Substitutions in a minibinder against a Salinibacterium DUF4166 protein

The target was a DUF4166 domain-containing protein from Salinibacterium.

Target sequence: MTTSVYARALGDRFGMLHPELRRWFDSTTSVSGHGVFSEVGPRHRWLRPAFAAASRIGLLFAEQGRDVPFDVTMSPAGGNTVATRRVLHFATGSRVISDTTRVARGRLIDAHARGRLKVEMTPDVVDGALIVVSARARFMLGRCPCPVPSPRVQLRHAWDETREVHTIDVSVRVPVLGEVFGYRGHFVGPHA

Starting binder: LSPAFRERLASQLAELRETRRRSGSVEEAPEAMSRVFERLFARVDDDDDLLVLFFSFFSFLSSR

Backbone model:
Amino acid sequence: MTTSVYARALGDRFGMLHPELRRWFDSTTSVSGHGVFSEVGPRHRWLRPAFAAASRIGLLFAEQGRDVPFDVTMSPAGGNTVATRRVLHFATGSRVISDTTRVARGRLIDAHARGRLKVEMTPDVVDGALIVVSARARFMLGRCPCPVPSPRVQLRHAWDETREVHTIDVSVRVPVLGEVFGYRGHFVGPHA
Amino acid sequence: LSPAFRERLASQLAELRETRRRSGSVEEAPEAMSRVFERLFARVDDDDDLLVLFFSFFSFLSSR
Repeated sequence: MTTSVYARALGDRFGMLHPELRRWFDSTTSVSGHGVFSEVGPRHRWLRPAFAAASRIGLLFAEQGRDVPFDVTMSPAGGNTVATRRVLHFATGSRVISDTTRVARGRLIDAHARGRLKVEMTPDVVDGALIVVSARARFMLGRCPCPVPSPRVQLRHAWDETREVHTIDVSVRVPVLGEVFGYRGHFVGPHA
Repeated sequence: LSPAFRERLASQLAELRETRRRSGSVEEAPEAMSRVFERLFARVDDDDDLLVLFFSFFSFLSSR
């Protein structure tokens, strides 16, 4: 029996997740969902050129929107890795975002920018919700890892009992500027 | 980064510091800096350099 990436990262705390979150995160096969981001993208218009440039290597995106439909698929990608693919349906066209998450010694390691950026993340469970917070980041100059000052990245994934949906809130914060990028919304799943 | 690109970057950063000094950190300073960095981003072809420039941009803006 293969244990899920999140079950391995959380250990005993995995059982503290809301049952619907456990259903999503404990799958050993692909799970899919769909929903709406109530808001998404860079938090200031003047940040858009930076995020447009970064999108050329698969690091986030410059599109901003409200009420943006999306699809999400989380798939096993090896014994200790899960791949996440999101398709955001902006009015201007669809944007595909892909990343992989690997578990190592109770930490999650997200790979972004087609492997050029690795972010160590610490998972926890609070009131049945999954909280994941960045610890350190490094980028790969060729094959040489170089540490970088990490922005503060926080993900909250919870279950809304009233609406019977998953909720997602992701924020990226930097000193002085506060939140520079984020997305928040809800989705239903897994689908059959 | 090429020597010509590094010289242009140094010149642009000097101009940004002068603008910040004169304006006293008014709201328009972030947009002026963004326009300078937009030009720099447009000239970067290498993915590693683009990542470096991306983090340099935020480091510059957060250094207050």

All structures, and all gains or losses in binding, were computed rather than measured.

With Phe41Ala and Ser59Ala, the first mutant was predicted to bind about as well as the starting design, which remained the incumbent. Ala41 kept the backbone hydrogen bond to target Arg56 but gave up the ring's packing on target Ala50 and Ala53. Binder Phe37 picked up both, along with target Pro49, which may have compensated.

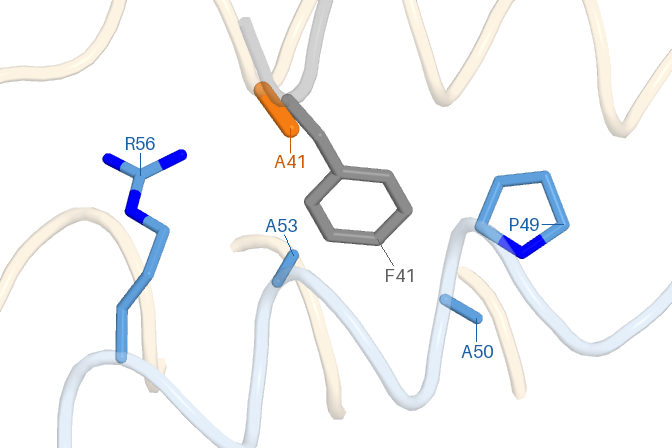
Phe41Ala beside target Pro49, Ala50, Ala53 and Arg56, with the old side chain gray, the new one orange and target residues blue. Only one of the repeated predictions is pictured each time, with dashes for its possible hydrogen bonds; only those that persist from model to model count as bonds in the text.

Modelling Phe41Trp, Asp48Asn, Phe54Trp and Leu61Arg suggested far poorer binding. The mutant could not be placed reliably. Tryptophan may have crowded the site of binder Phe54, among target Ala50, Phe51, Ala54 and Leu59, while Asn48 lacked the charge that had paired with target Arg116.

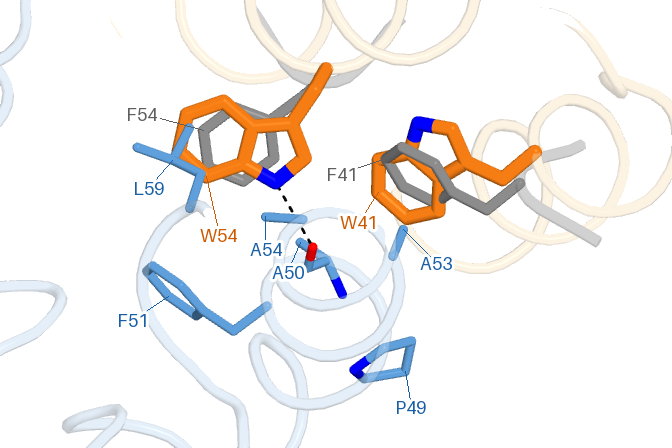
Phe54Trp and Phe41Trp near target Ala50, Phe51, Ala53, Ala54 and Leu59.

Ser23Arg, Phe41Ala, Val44Phe and Asp47Glu made little difference to predicted binding. Glu47 kept the salt bridge to target Arg116 and added one to Arg114. Phe44 preserved the hydrogen bond to target Arg56, which used the binder's backbone rather than its side chain.

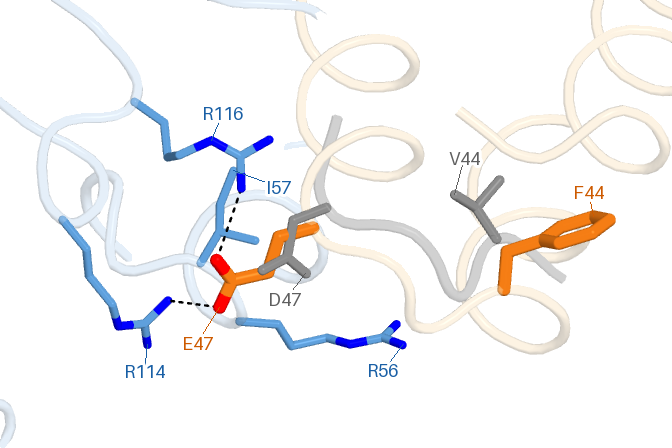
Asp47Glu and Val44Phe with target Arg56, Ile57, Arg114 and Arg116.

Swapping in Pro30Asn and Ser63Gln left a mutant expected to bind much like the incumbent. Asn30, in helix 2, lay against target Trp46 as proline had. Gln63 found no lasting partner, although neighbouring Arg64 settled against target Val176.

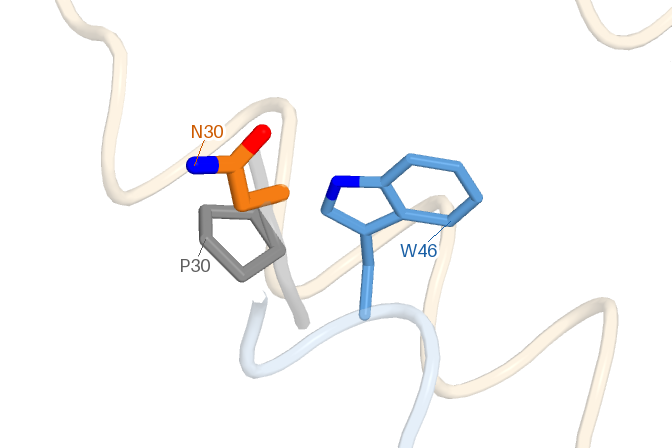
Pro30Asn beside target Trp46, with the old binder laid onto the new pose.

For the mutant carrying Glu38Met, Leu51Met, Val52Ile and Arg64Phe, predicted association was less favorable than the incumbent's. Binder Leu51 had rested against target Ile57, Arg116 and Phe139, and Glu38 against target Pro49. Without a trustworthy model of the new complex, the contacts could not explain the decline.

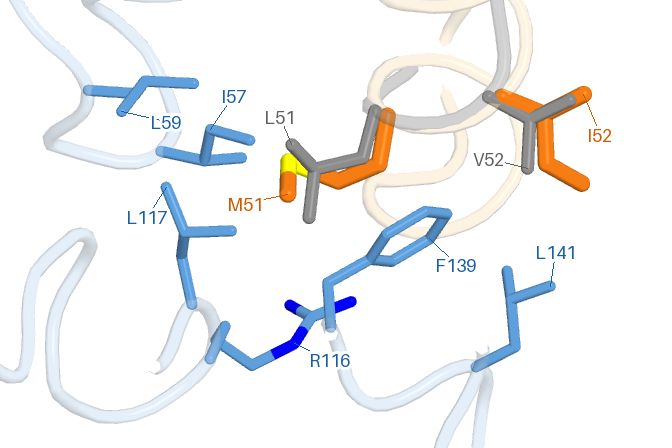
Leu51Met and Val52Ile near target Ile57, Arg116, Phe139 and Leu141.

With Phe55Tyr, Phe58Tyr, Leu61Phe and Arg64Ser, the binder ended up far worse in predicted binding. Its placement was uncertain. Phe58, in helix 3, had been surrounded by target Leu47, Phe51, Leu177 and Val180, and Phe55 had touched target Leu117. Burying hydroxyl groups on such nonpolar surfaces may have been costly.

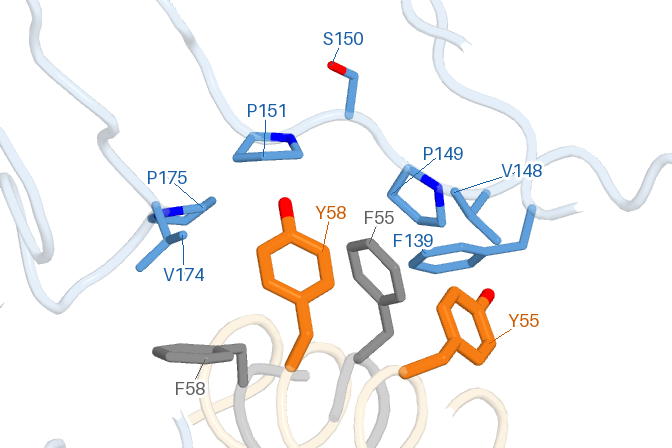
Phe58Tyr and Phe55Tyr near target Phe139, Val148, Pro149 and Val174.

Evaluating Pro30Asn, Phe41Ala, Leu51Met and Ser63Gln suggested far better binding, and this mutant became the incumbent. Met51 retained leucine's target partners, Ile57, Arg116 and Phe139, perhaps fitting them better through its flexibility. Binder Phe37 again covered target Pro49, Ala50 and Ala53. Each substitution had already appeared in a mutant that brought no gain, so none could be credited alone.

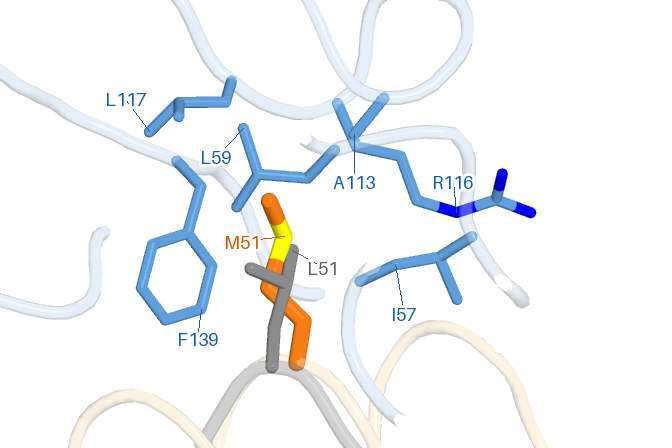
Leu51Met among target Ile57, Leu59, Arg116, Leu117 and Phe139.

Glu38Arg, Asp47Glu, Phe57Met and Phe58Asn made computed binding far worse. No dependable arrangement emerged. Binder Phe57 had covered target Ala50, and Phe58 the hydrophobic patch around target Leu47 and Phe51, for which a small, polar asparagine was probably a poor match.

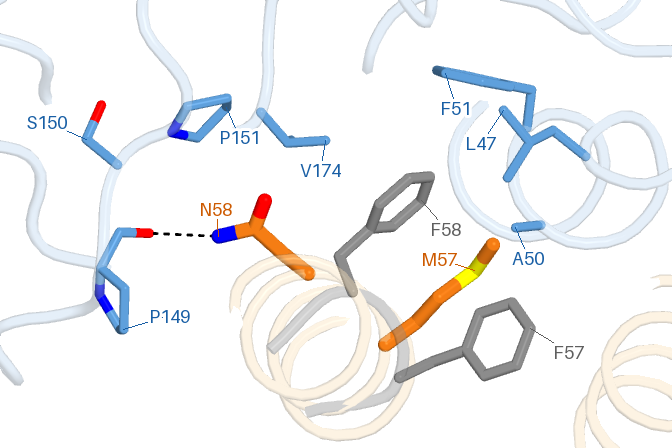
Phe58Asn and Phe57Met near target Leu47, Ala50, Phe51 and Val174.

Introducing Gln12Leu and Glu38Lys gave a stronger predicted binder, and both were carried forward in the new incumbent. Lys38 leaned on target Pro49 just as glutamate had, despite the reversed charge, and position 12 in helix 1 had no stable target contact before or after. Binder Val52 lost touch with target Leu141. These contacts did not account for the gain.

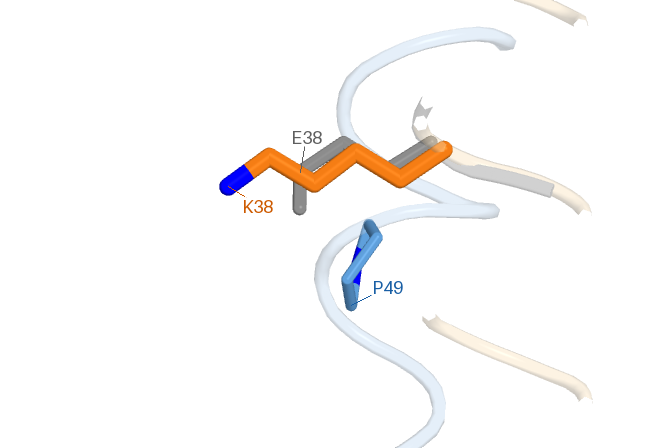
Glu38Lys beside target Pro49.

For the mutant carrying Ala41Leu and Asp47Ser, modelled association was on par with the incumbent, which stayed. Ser47 offered a hydrogen bond to target Arg116 in place of salt bridges to Arg114 and Arg116 and packing on Ile57. Leu41 traded its backbone bond to target Arg56 for contact with Ala53. A new salt bridge from binder Asp45 to target Arg56 may have offset the losses.

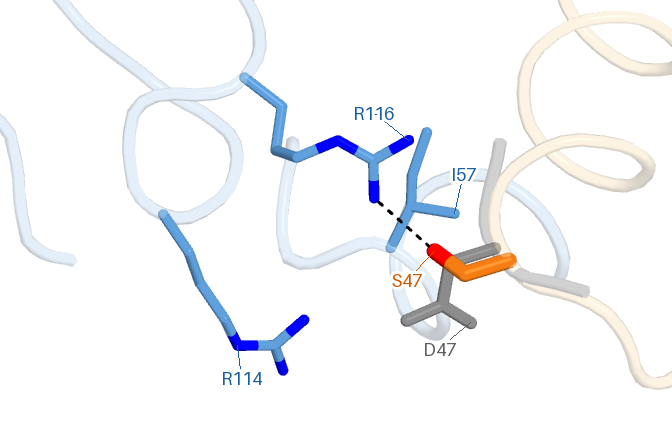
Asp47Ser with target Ile57, Arg114 and Arg116.

With Leu1Tyr, Arg6Ile, Val44Phe and Phe55Leu, predicted binding ended up worse. Binder Phe55 had spanned target Leu59, Leu117, Phe139 and Val148, whereas leucine reached only Phe139 and Val148, suggesting that the ring filled this hydrophobic site better. Binder Met51 also exchanged target Arg116 for Leu59.

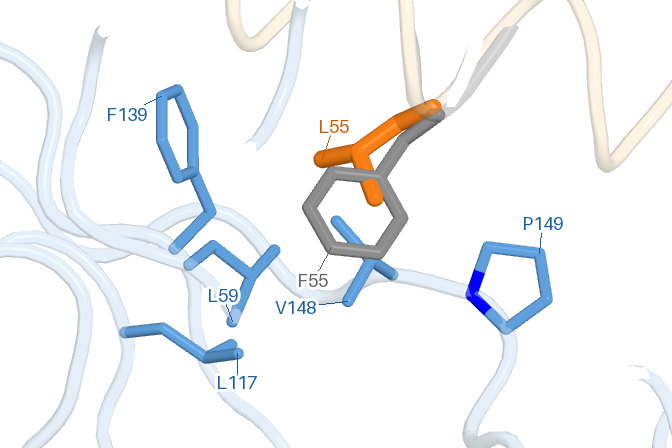
Phe55Leu among target Leu59, Leu117, Phe139 and Val148.

Calculations on Asp48Ala and Phe58His pointed to poorer binding. Ala48 lost the salt bridge to target Arg116 and only grazed that residue and Leu141. His58 left the patch around target Leu47, Phe51 and Leu177 for Pro149 and Val174. Either the missing charge or the more polar ring could have been responsible.

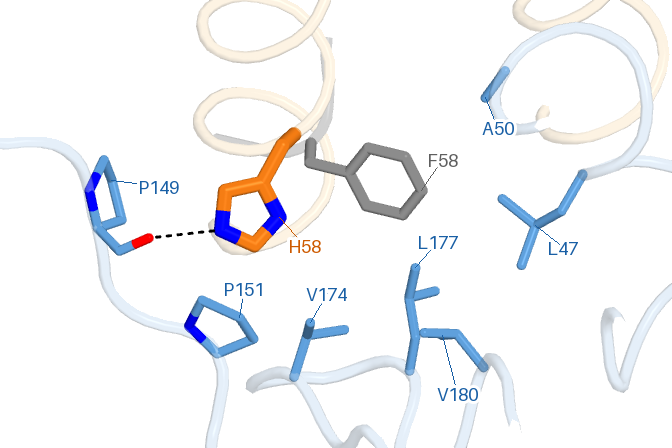
Phe58His with target Leu47, Pro149, Val174, Leu177 and Val180.

Arg6His, Met51Lys, Phe58Leu and Leu61Phe made expected binding far weaker. The binding geometry was unresolved. Lys51 would have brought a positive charge beside target Arg116 and the nonpolar Ile57 and Phe139. Leu58 may have underfilled its site, and Phe61 may have crowded target Trp46 and Leu177.

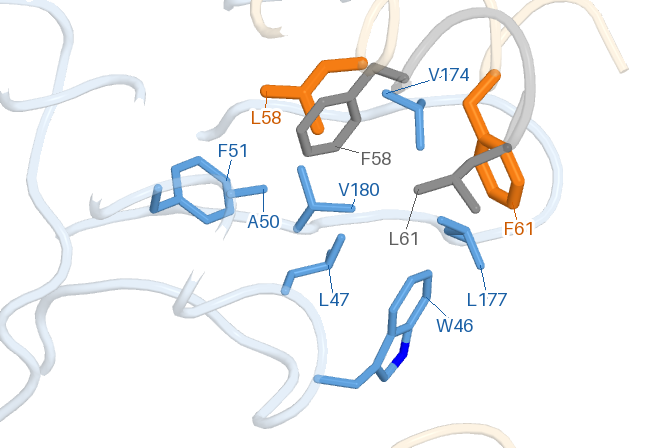
Phe58Leu and Leu61Phe near target Trp46, Leu47, Phe51 and Leu177.

Swapping in Asn30Tyr and Leu50Glu produced a much weaker predicted binder. It had no credible position on the target. Binder Leu50 had lain against target Ala53 and Arg56, where the cost of burying a carboxylate might have outweighed any attraction to the arginine. A bulky Tyr30 beside target Trp46 could also have contributed.

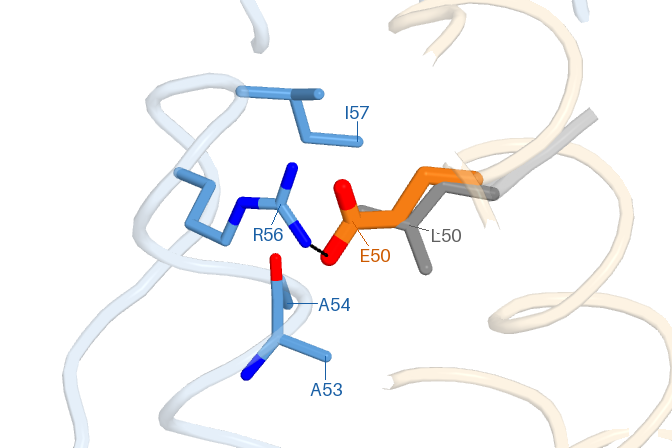
Leu50Glu near target Ala53, Ala54, Arg56 and Ile57.

For the mutant carrying Ser34Tyr, Asp47Glu, Leu50Gln and Gln63Asp, computed association was strongly disfavored relative to the incumbent. Its contacts could not be assigned. The small binder Ser34 had nestled against target Trp46 and hydrogen-bonded to its backbone, an arrangement tyrosine probably could not copy. Position 50 had also turned polar again.

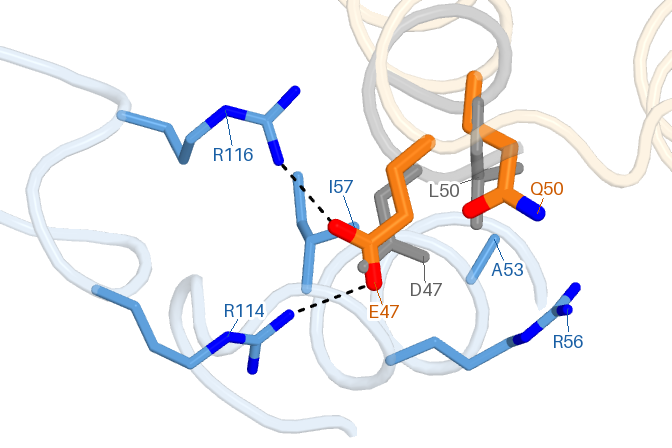
Asp47Glu and Leu50Gln near target Ala53, Arg56, Arg114 and Arg116.

With Leu1Tyr, Asp47Glu, Phe54Leu and Ser62Phe, predicted binding ended up about the same, and the incumbent stood. Glu47 kept the salt bridges, while Leu54 held target Ala50 and Ala54 but lost Leu59. Phe62 gave up the hydrogen bond to the backbone of target Pro175 but added packing on Pro149 and Val174. That may have balanced binder Phe58 parting from target Phe51, Leu177 and Val180.

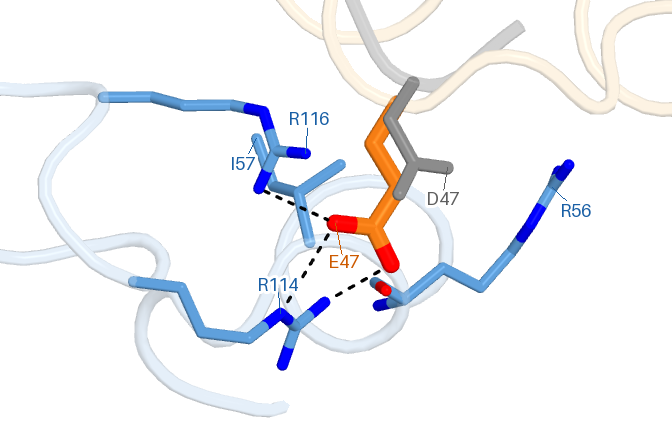
Asp47Glu with target Arg56, Ile57, Arg114 and Arg116.

The best design overall carried Gln12Leu, Pro30Asn, Glu38Lys, Phe41Ala, Leu51Met and Ser63Gln, and was predicted to bind far better than the start, with a confidently modelled interface.

Final binder: LSPAFRERLASLLAELRETRRRSGSVEEANEAMSRVFKRLAARVDDDDDLMVLFFSFFSFLSQR

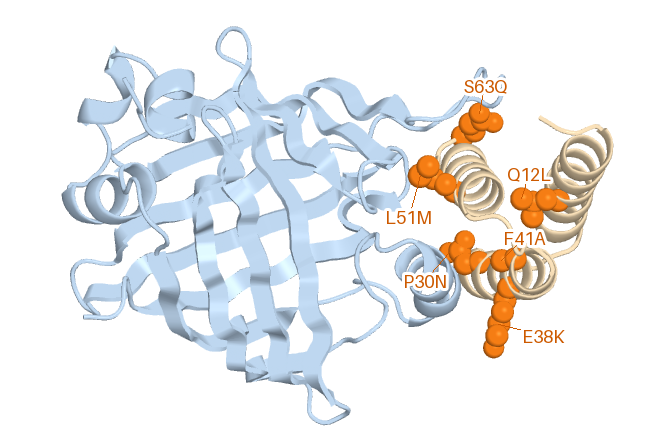
The final complex, with the target pale blue, the binder pale orange and side chains that differ from the start as orange spheres.

The predictions favored a hydrophobic face on binder helix 3: Phe58 against target Leu47, Phe51, Leu177 and Val180; Phe55 against target Leu59, Leu117, Phe139 and Val148; Met51 against target Ile57 and Phe139; and leucines at 50 and 61. Binder Asp47 and Asp48 paired with target Arg116, although mutants with glutamate or serine at 47 held level, as did one with leucine replacing Phe54. On helix 2, the favored arrangement put Ser34 against target Trp46 and combined a small Ala41 with Phe37 over target Pro49, Ala50 and Ala53.

The predictions disfavored mutants that replaced binder Phe55, Phe58 or Leu61, neutralized Asp48, put polar side chains at 50 or 51, or added bulk at 34 or 54. Every mutant combined several substitutions, so these preferences for individual positions remained inferences.